The target was cytidine deaminase from Mycoplasmopsis synoviae, an enzyme that converts cytidine to uridine, and the binder was a nanobody.

Target sequence: MTKEKTFFNKLQELLKKSYSPYSKFQVSAIAVDNNDNEYEGVNVENASFPCTVCAETLALSASVLRGSKPGTFKEIHILSSSDNYISPCGLCRQVMSEFMHDDAKIYQYSQNGDYRLETLSEILKHPVRRDDIKSK

Starting nanobody: DVQLVESGGGVVQPGGSLRLSCVASGYSGEIVLMGWYRQAPGKEREKVAHIYSTGVTFYADSAKGRFTISRDESKNTVYLQMNSLRPEDTAAYYCRAAEFLKPDFYWGQGTLVTVSS

In silico complex, binder last:
């Protein structure tokens, strides 16, 4: 079984855990750090939609609690309930830029198990970085 | 191409049960997803349930607690056990499938379910 098929299968099980009562749109994500540790996330909707947490953000942010460091992630694997590939939203791309390498691989699966593969730099050319907000 | 043949539709009284079957053929790889959709007269087609080859299932809210989706051991046949049927379940029921790494989603021709008193 290929690596991609293995992640596709894991993402299916994880998708069931989504909290999406408003949109009925489920997303699951698995972030992989440089040591091959895996961190899971699902979307968690809020009645106030701006308070919704994306699957990608949950996976990456929760990694800090579990001992991983920002800047040490090489891959993320994403599946949604949609038939098509779903790209990370703009907020999640900025979150990714804090945690992931510029050449990190973004696997976006469709329901048939194929995927679109992009790098972080390809989907977010000029993120806000630490140097941009340096005070002096 | 994948061909899907549904069976098991019919006429049943409210509170009754039916079991739908759908058999896939003509695939060369794994059928990773099979499911059931329905379309009532004058309404849009809606998902009822699906099951991955891993056994992971999903149910629409209208189906939870009353309908059960399952696949046979060979994974080329999907079933929908429909219990506690209501008149609003009256629809054409369509099988849908996706083959691993193939871009098309395949549909059956449908089987009619009528729930009437």
């Amino acid at each position: 079984m290929t690596k991609e098929k293995t992640f596709f299968n894991k993402l299916q099980e994880l998708l069931k855990k989504s909290y999406s009562p408003y949109s009925k749109f489920q997303v699951s994500a698995i972030a992989v750090d440089n040591n091959d540790n895996e961190y899971e996330g699902v979307n968690v909707e809020n009645a106030s939609f701006p308070c919704t947490v994306c699957a990608e953000t949950l996976a990456l942010s929760a990694s800090v609690l579990r001992g991983s460091k920002p800047g040490t992630f090489k891959e993320i694997h994403i599946l949604s309930s949609s038939d098509n590939y779903i790209s990370p939203c703009g907020l999640c791309r900025q979150v990714m830029s804090e945690f992931m390498h510029d050449d990190a691989k973004i696997y976006q699966y469709s329901q048939n198990g194929d995927y679109r593969l992009e790098t972080l730099s390809e989907i977010l050319k000029h993120p806000v970085r630490r140097d941009d907000i340096k005070s002096k | 191409d994948v061909q899907l043949v549904e069976s098991g539709g019919g006429v049943v009284q409210p509170g009754g049960s039916l079991r739908l079957s759908c058999v896939a053929s003509g695939y060369s790889g794994e059928i990773v997803l099979m499911g059931w959709y329905r379309q009532a007269p004058g309404k849009e087609r809606e998902k009822v349930a699906h099951i991955y080859s891993t056994g992971v299932t999903f149910y629409a809210d209208s189906a939870k607690g009353r309908f059960t989706i399952s696949r046979d051991e060979s994974k080329n046949t999907v079933y929908l056990q429909m219990n506690s049927l209501r008149p609003e379940d009256t629809a054409a029921y369509y099988c849908r499938a996706a083959e691993f790494l193939k871009p098309d989603f395949y549909w059956g021709q449908g089987t009619l379910v009528t729930v009437s008193s």

The site on the target combined a helix running through Lys5 and Lys16, loop residues including Lys24, Gln26 and Asp83, and a loop-to-strand stretch from Gln111 to Tyr115. Numbering is sequential along each chain and follows no antibody scheme.

All structures and outcomes here were computed, not measured. Each step made one or more edits to the incumbent, the best nanobody so far, and compared the two.

## Step 1: S53D+F105Y

The binder's Ser53, in CDR2, had no steady contact, while Phe105, in CDR3, packed against the target's Asp83 and Gln111. With S53D+F105Y, the predicted outcome for binding was a decline.

Asp53 formed a salt bridge with the target's Lys5, but the binder's Glu30 lost its own bridge to that lysine, and Tyr105 touched only Asp83. The new acid may simply have displaced an existing partner.

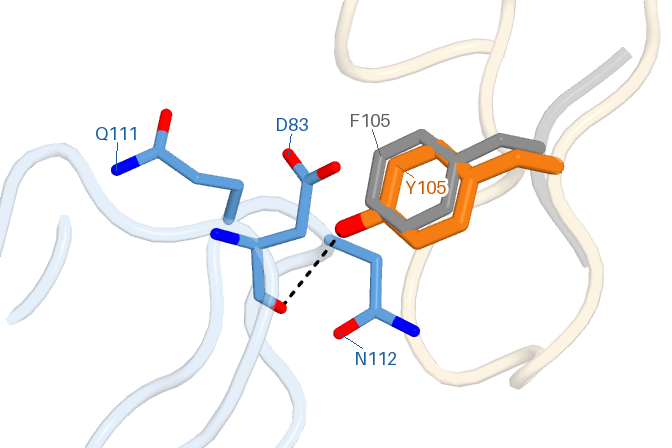
F105Y beside the target's Asp83, Gln111 and Asn112, with the old side chain gray, the new one orange and target residues blue. Throughout, dashed lines are the polar contacts of just the one model drawn; some don't hold up in repeat predictions, and the text doesn't count them.

## Step 2: E30I

Glu30, in CDR1, paired with the target's Lys5. Given E30I, the variant was expected to fall far short of the incumbent.

No reliable model of the complex emerged. Isoleucine cannot offer lysine an opposite charge, so the missing salt bridge was a likely contributor.

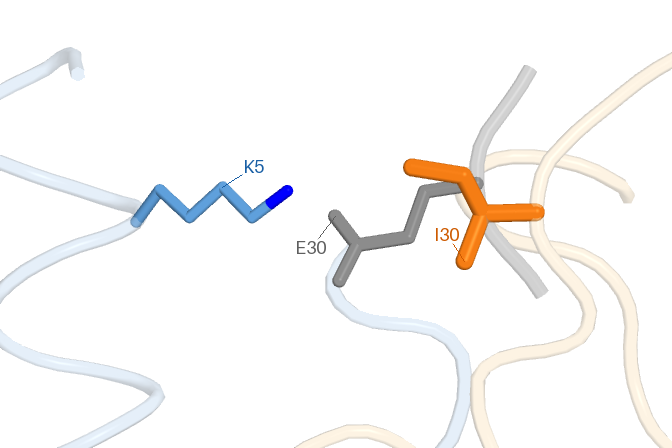
E30I with the target's Lys5.

## Step 3: E30P+P103R

These edits replaced the same glutamate along with CDR3's Pro103, which only grazed the target's Asn112. With both made, the nanobody was predicted to bind worse.

Pro30 found no lasting partner, and Arg103 stayed as peripheral as the proline had been. The charge pair with Lys5 was apparently given up for nothing in return.

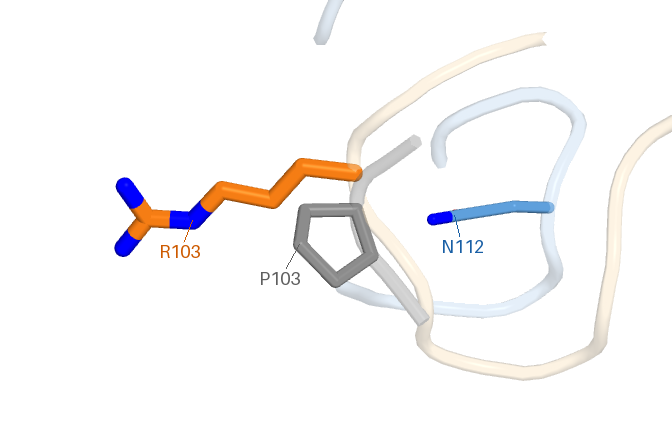
P103R near the target's Asn112.

## Step 4: E30W+E99Y

Two binder acids became aromatics: Glu30, the partner of the target's Lys5, and Glu99 in CDR3, which brushed Asn112. Against the incumbent, the computed outcome was strongly negative for binding.

The variant could not be placed on the target with confidence. Lost charge and added bulk were both plausible causes.

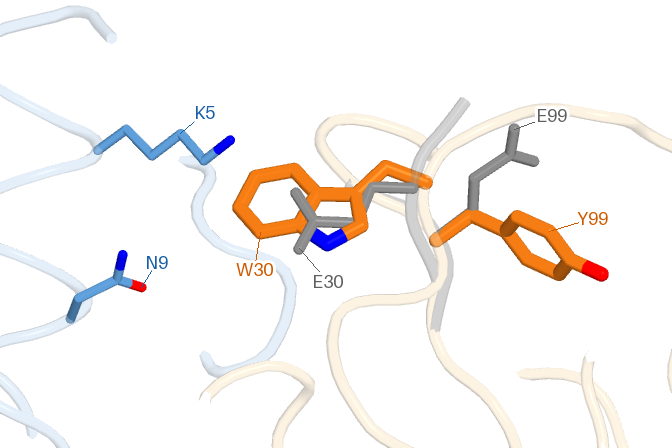
E30W+E99Y with the target's Lys5 and Asn9.

## Step 5: R96K+F100P

In CDR3, Arg96 formed a salt bridge with the target's Asp83, and Phe100 lay against Lys5 and Gly113. The predicted result of R96K+F100P was a steep decline.

The binding geometry became uncertain. Lysine keeps the charge but lacks arginine's forked hydrogen-bonding tip, while proline removes the aromatic face and constrains the backbone. Either could have been responsible.

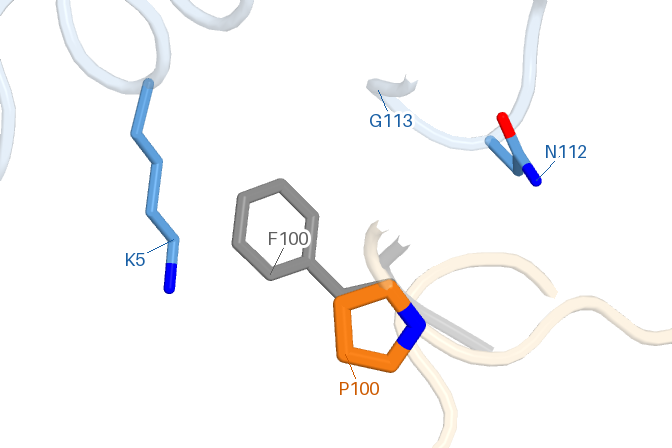
F100P with the target's Lys5, Asn112 and Gly113.

## Step 6: E30I+L101K

Glu30 again lost the charge that paired it with the target's Lys5. Leu101, in CDR3, packed on Asp114 and shared a backbone-to-backbone hydrogen bond with Asn112. Given both edits, the variant was expected to fall short of the incumbent.

Ile30 made no steady contact, and Lys101 kept leucine's contacts without bridging to Asp114. The lost Glu30 pairing probably explained the decline, though the contacts did not show why this variant fared less badly than E30I alone.

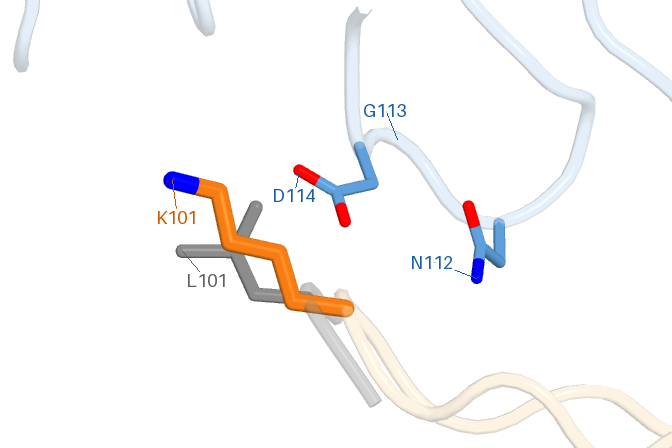
L101K with the target's Asn112, Gly113 and Asp114.

## Step 7: Y52T+P103T

CDR2's Tyr52 packed against the target's Gln12 and Gln111 and hydrogen-bonded to the latter, whereas Pro103 hardly reached Asn112. With threonine at both positions, the nanobody was predicted to bind far worse.

There was no dependable complex to inspect. Threonine is probably too short to span both glutamines, although losing the proline could also have loosened CDR3.

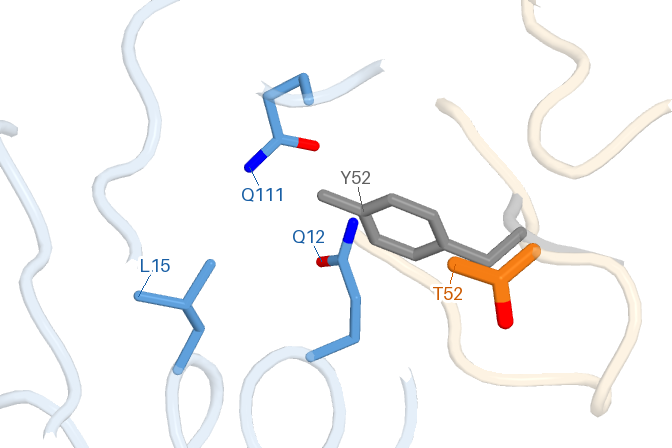
Y52T with the target's Gln12, Leu15 and Gln111.

## Step 8: T54G+F100L

Thr54, in CDR2, rested on the target's Asn9 and hydrogen-bonded to Gln12, while Phe100 covered Lys5 and Gly113. For T54G+F100L, the computed outcome was strongly negative.

No trustworthy placement was found. Glycine has no hydroxyl for Gln12, and leucine lacks a flat ring to lay against the target's Gly113, so two contacts may have suffered at once.

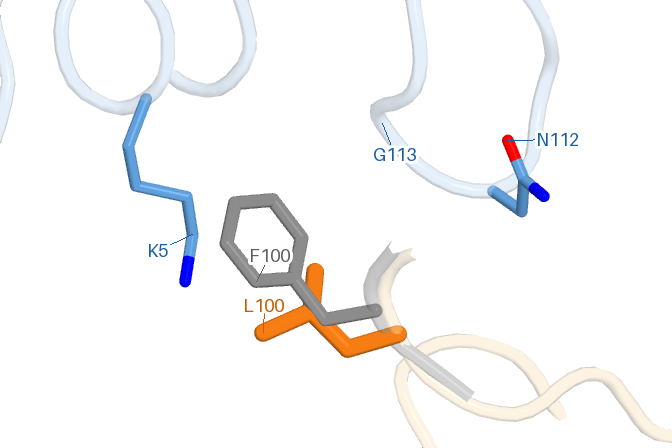
F100L with the target's Lys5, Asn112 and Gly113.

## Step 9: V56T+F58L

In CDR2, Val56 packed on the target's Gln12, Glu13 and Lys16, and Phe58 skimmed Gln26. The predicted outcome of V56T+F58L was essentially no change, and the incumbent stayed.

Thr56 gained a hydrogen bond to Glu13 but stopped packing on Gln12. Leu58 reached Leu15 and Lys16, and the binder's Phe105 picked up Asn112. Gains and losses may have cancelled: more contacts need not mean a better design.

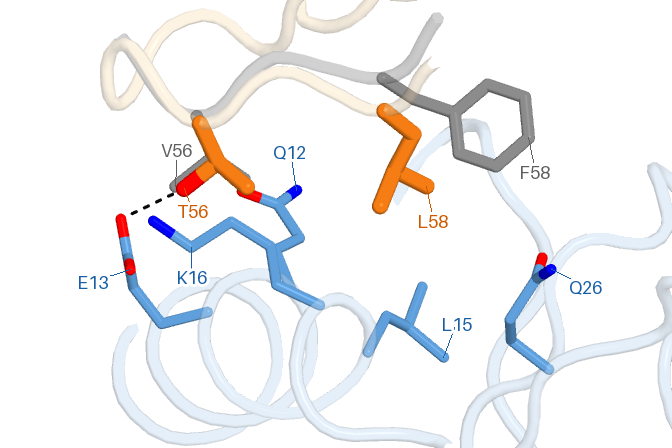
V56T+F58L with the target's Gln12, Glu13, Leu15, Lys16 and Gln26.

## Step 10: F58M+F105Y

The binder's Phe58 had only a glancing contact with the target's Gln26, and Phe105 sat against Asp83 and Gln111. Given F58M+F105Y, the variant was expected to surpass the incumbent, and both edits were carried forward.

Met58 packed on Leu15, Lys16 and Gln26, while Tyr105 kept both of phenylalanine's partners. Flexible methionine plausibly fitted the nonpolar surface of leucine and the lysine stem better than a rigid ring. F105Y had also appeared in the declining step 1, but neither edit was tested alone.

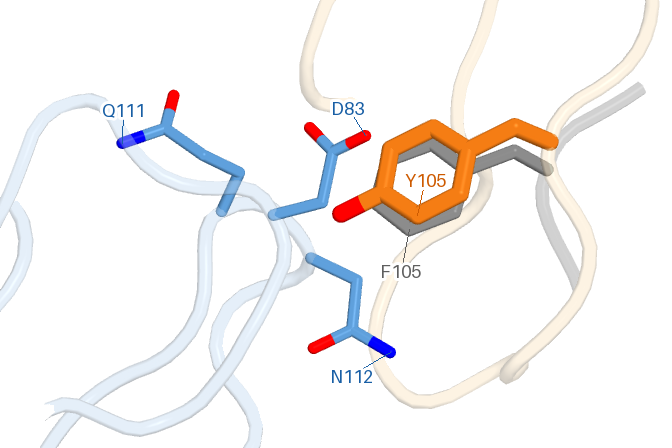
F105Y with the target's Asp83, Gln111 and Asn112.

## Step 11: L101R

The binder's Leu101 held the target's Asn112 through its backbone and touched Asp114 with its side chain. With L101R, the nanobody was predicted to bind better, and this became the incumbent.

Arg101 kept the backbone bond, packed along Gly113, Asp114 and Tyr115, and formed a salt bridge with Asp114. The binder's Val32 also gained contact with Phe8. As a lone edit, arginine earned the credit. Its reach and broad charged tip probably mattered, since lysine had made no such bridge in step 6.

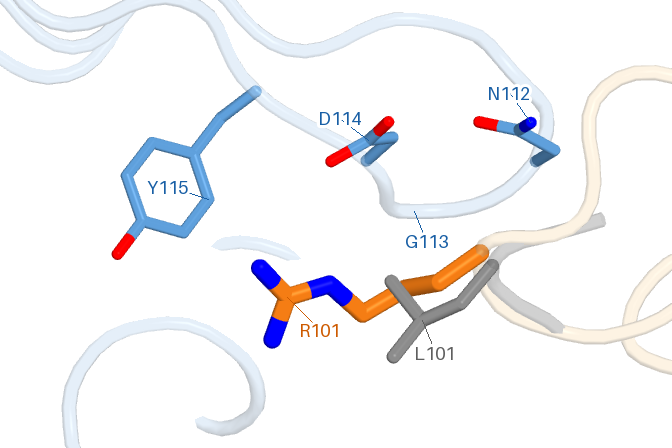
L101R with the target's Asn112, Gly113, Asp114 and Tyr115.

## Step 12: R96T+E99T

The binder's Arg96 paired with the target's Asp83, and Glu99 lay at the fringe of Asn112. The predicted outcome of R96T+E99T was a large decline.

The model gave no confident arrangement. Short, neutral threonine could not reproduce the salt bridge, a likely cost, though the edit at 99 may have contributed.

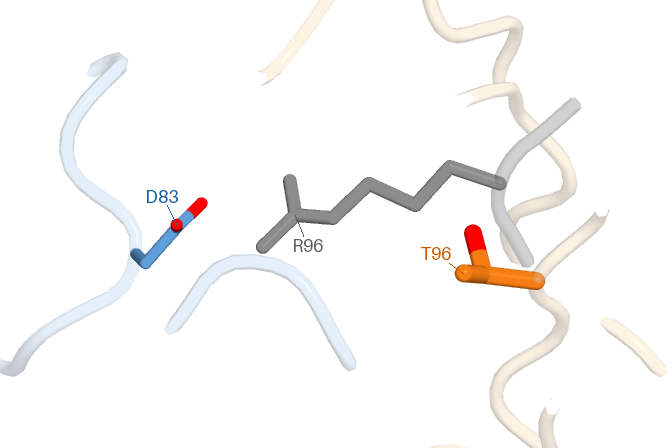
R96T with the target's Asp83.

## Step 13: T57E+R101S

CDR2's Thr57 just brushed the target's Lys16, while Arg101 engaged Asn112 through Tyr115. Given T57E+R101S, the variant was expected to fall short of the incumbent.

Glu57 formed no bridge to Lys16 despite its opposite charge. Ser101 retained only the backbone bond to Asn112, suggesting that the decline came from giving up arginine's packing and charge pair.

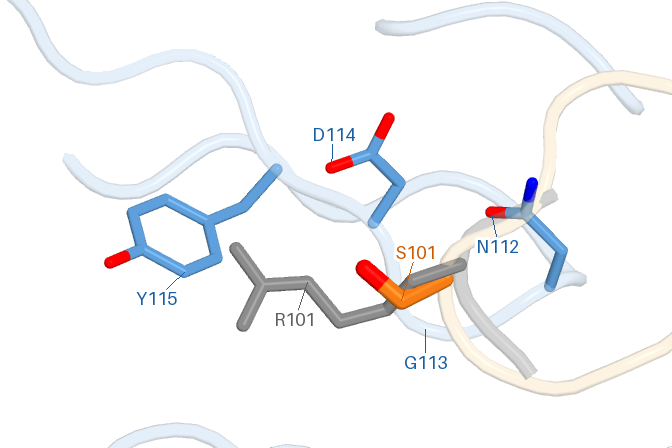
R101S with the target's Asn112, Gly113, Asp114 and Tyr115.

## Step 14: T54S+F100Y

The binder's Thr54 touched the target's Asn9 and hydrogen-bonded to Gln12, and Phe100 packed on Lys5 and Gly113. With T54S+F100Y, the nanobody was predicted to bind better, and both edits joined the incumbent.

Ser54 kept the hydrogen bond but left Asn9, and Tyr100 kept phenylalanine's contacts. The target's Phe8 now met Tyr52 instead of Val32, and Met58 lost Gln26. Unlike step 8, this pair preserved both the hydroxyl and the ring, which may explain why it was tolerated. The contacts did not clearly explain the gain.

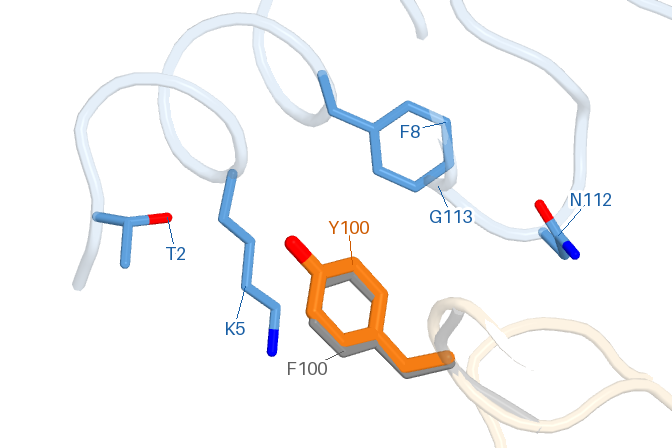
F100Y with the target's Thr2, Lys5, Phe8, Asn112 and Gly113.

## Step 15: Y52N+E99D

The binder's Tyr52 now packed on the target's Phe8, Gln12 and Gln111, still hydrogen-bonding to Gln111, while Glu99 scarcely touched Asn112. For Y52N+E99D, the computed outcome was strongly negative.

The complex could not be modelled with confidence. Asparagine can hydrogen-bond but lacks tyrosine's reach and surface, echoing step 7. Still, every variant altering Glu99 had also fared very poorly, so that edit could not be cleared.

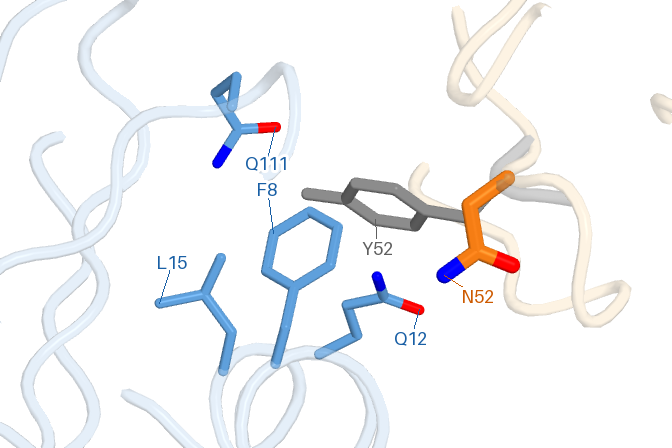
Y52N, with the variant laid onto the earlier design's pose, beside the target's Phe8, Gln12, Leu15 and Gln111.

## Step 16: A98G+R101N

CDR3's Ala98 by now only grazed the target's Asn112, and Arg101 lay along the strand, bridging to Asp114. The predicted outcome of A98G+R101N was a decline.

Gly98 remained marginal. Asn101 kept the backbone bond and packed on Asp114 but lost the salt bridge, Gly113 and Tyr115. Elsewhere, Tyr100 reached the target's Phe8, Asp104 gained a backbone hydrogen bond to Asn112, Tyr105 shifted its hydrogen bond from the backbone of Asn112 to that of Asp83, and Met58 left Lys16. These rearrangements apparently did not make up for the arginine.

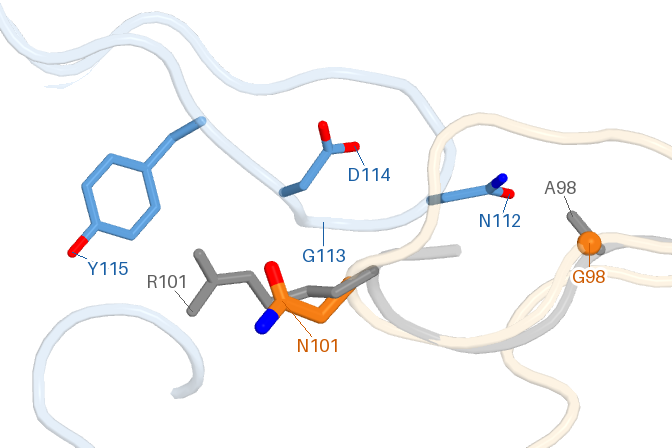
A98G+R101N with the target's Asn112, Gly113, Asp114 and Tyr115.

## The resulting design

The best design overall came from step 14 and carried T54S+F58M+F100Y+L101R+F105Y. It had a confidently modelled interface and was predicted to bind far better than the starting nanobody.

Final nanobody: DVQLVESGGGVVQPGGSLRLSCVASGYSGEIVLMGWYRQAPGKEREKVAHIYSSGVTMYADSAKGRFTISRDESKNTVYLQMNSLRPEDTAAYYCRAAEYRKPDYYWGQGTLVTVSS

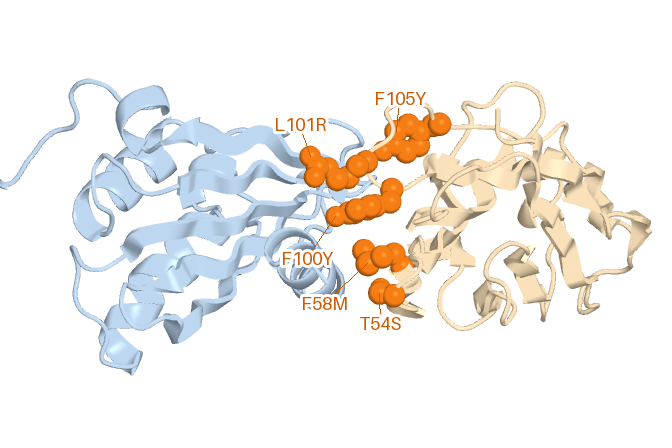
The whole final complex, with the target pale blue, the binder pale orange and side chains that differ from the start as orange spheres.

## What this target wants

The predictions favored charged partners across the site: the binder's Glu30 for the target's Lys5, Arg96 for Asp83 and Arg101 for Asp114. Single edits supported the choices at 30 and 101, whereas 96 changed only in pairs. A framework salt bridge from Asp61 to the target's Lys24 was present but untested.

They also favored aromatic rings on the binder: Tyr52 against the target's Phe8, Gln12 and Gln111, Tyr100 against Lys5 and Gly113, and Tyr105 beside Asp83. Along the target's helix, the best design used a small hydroxyl at 54 for Gln12, valine at 56, and flexible, nonpolar methionine at 58 for Leu15 and Lys16. The backbones of binder residues 101 and 102 hydrogen-bonded to the target's Asn112.

The predictions argued against removing the acid at 30, adding a rival acid at 53, replacing Arg96, shortening Arg101 or giving up the rings at 52 and 100. Most of those warnings came from paired edits, so they apply more firmly to the combinations than to any one substitution.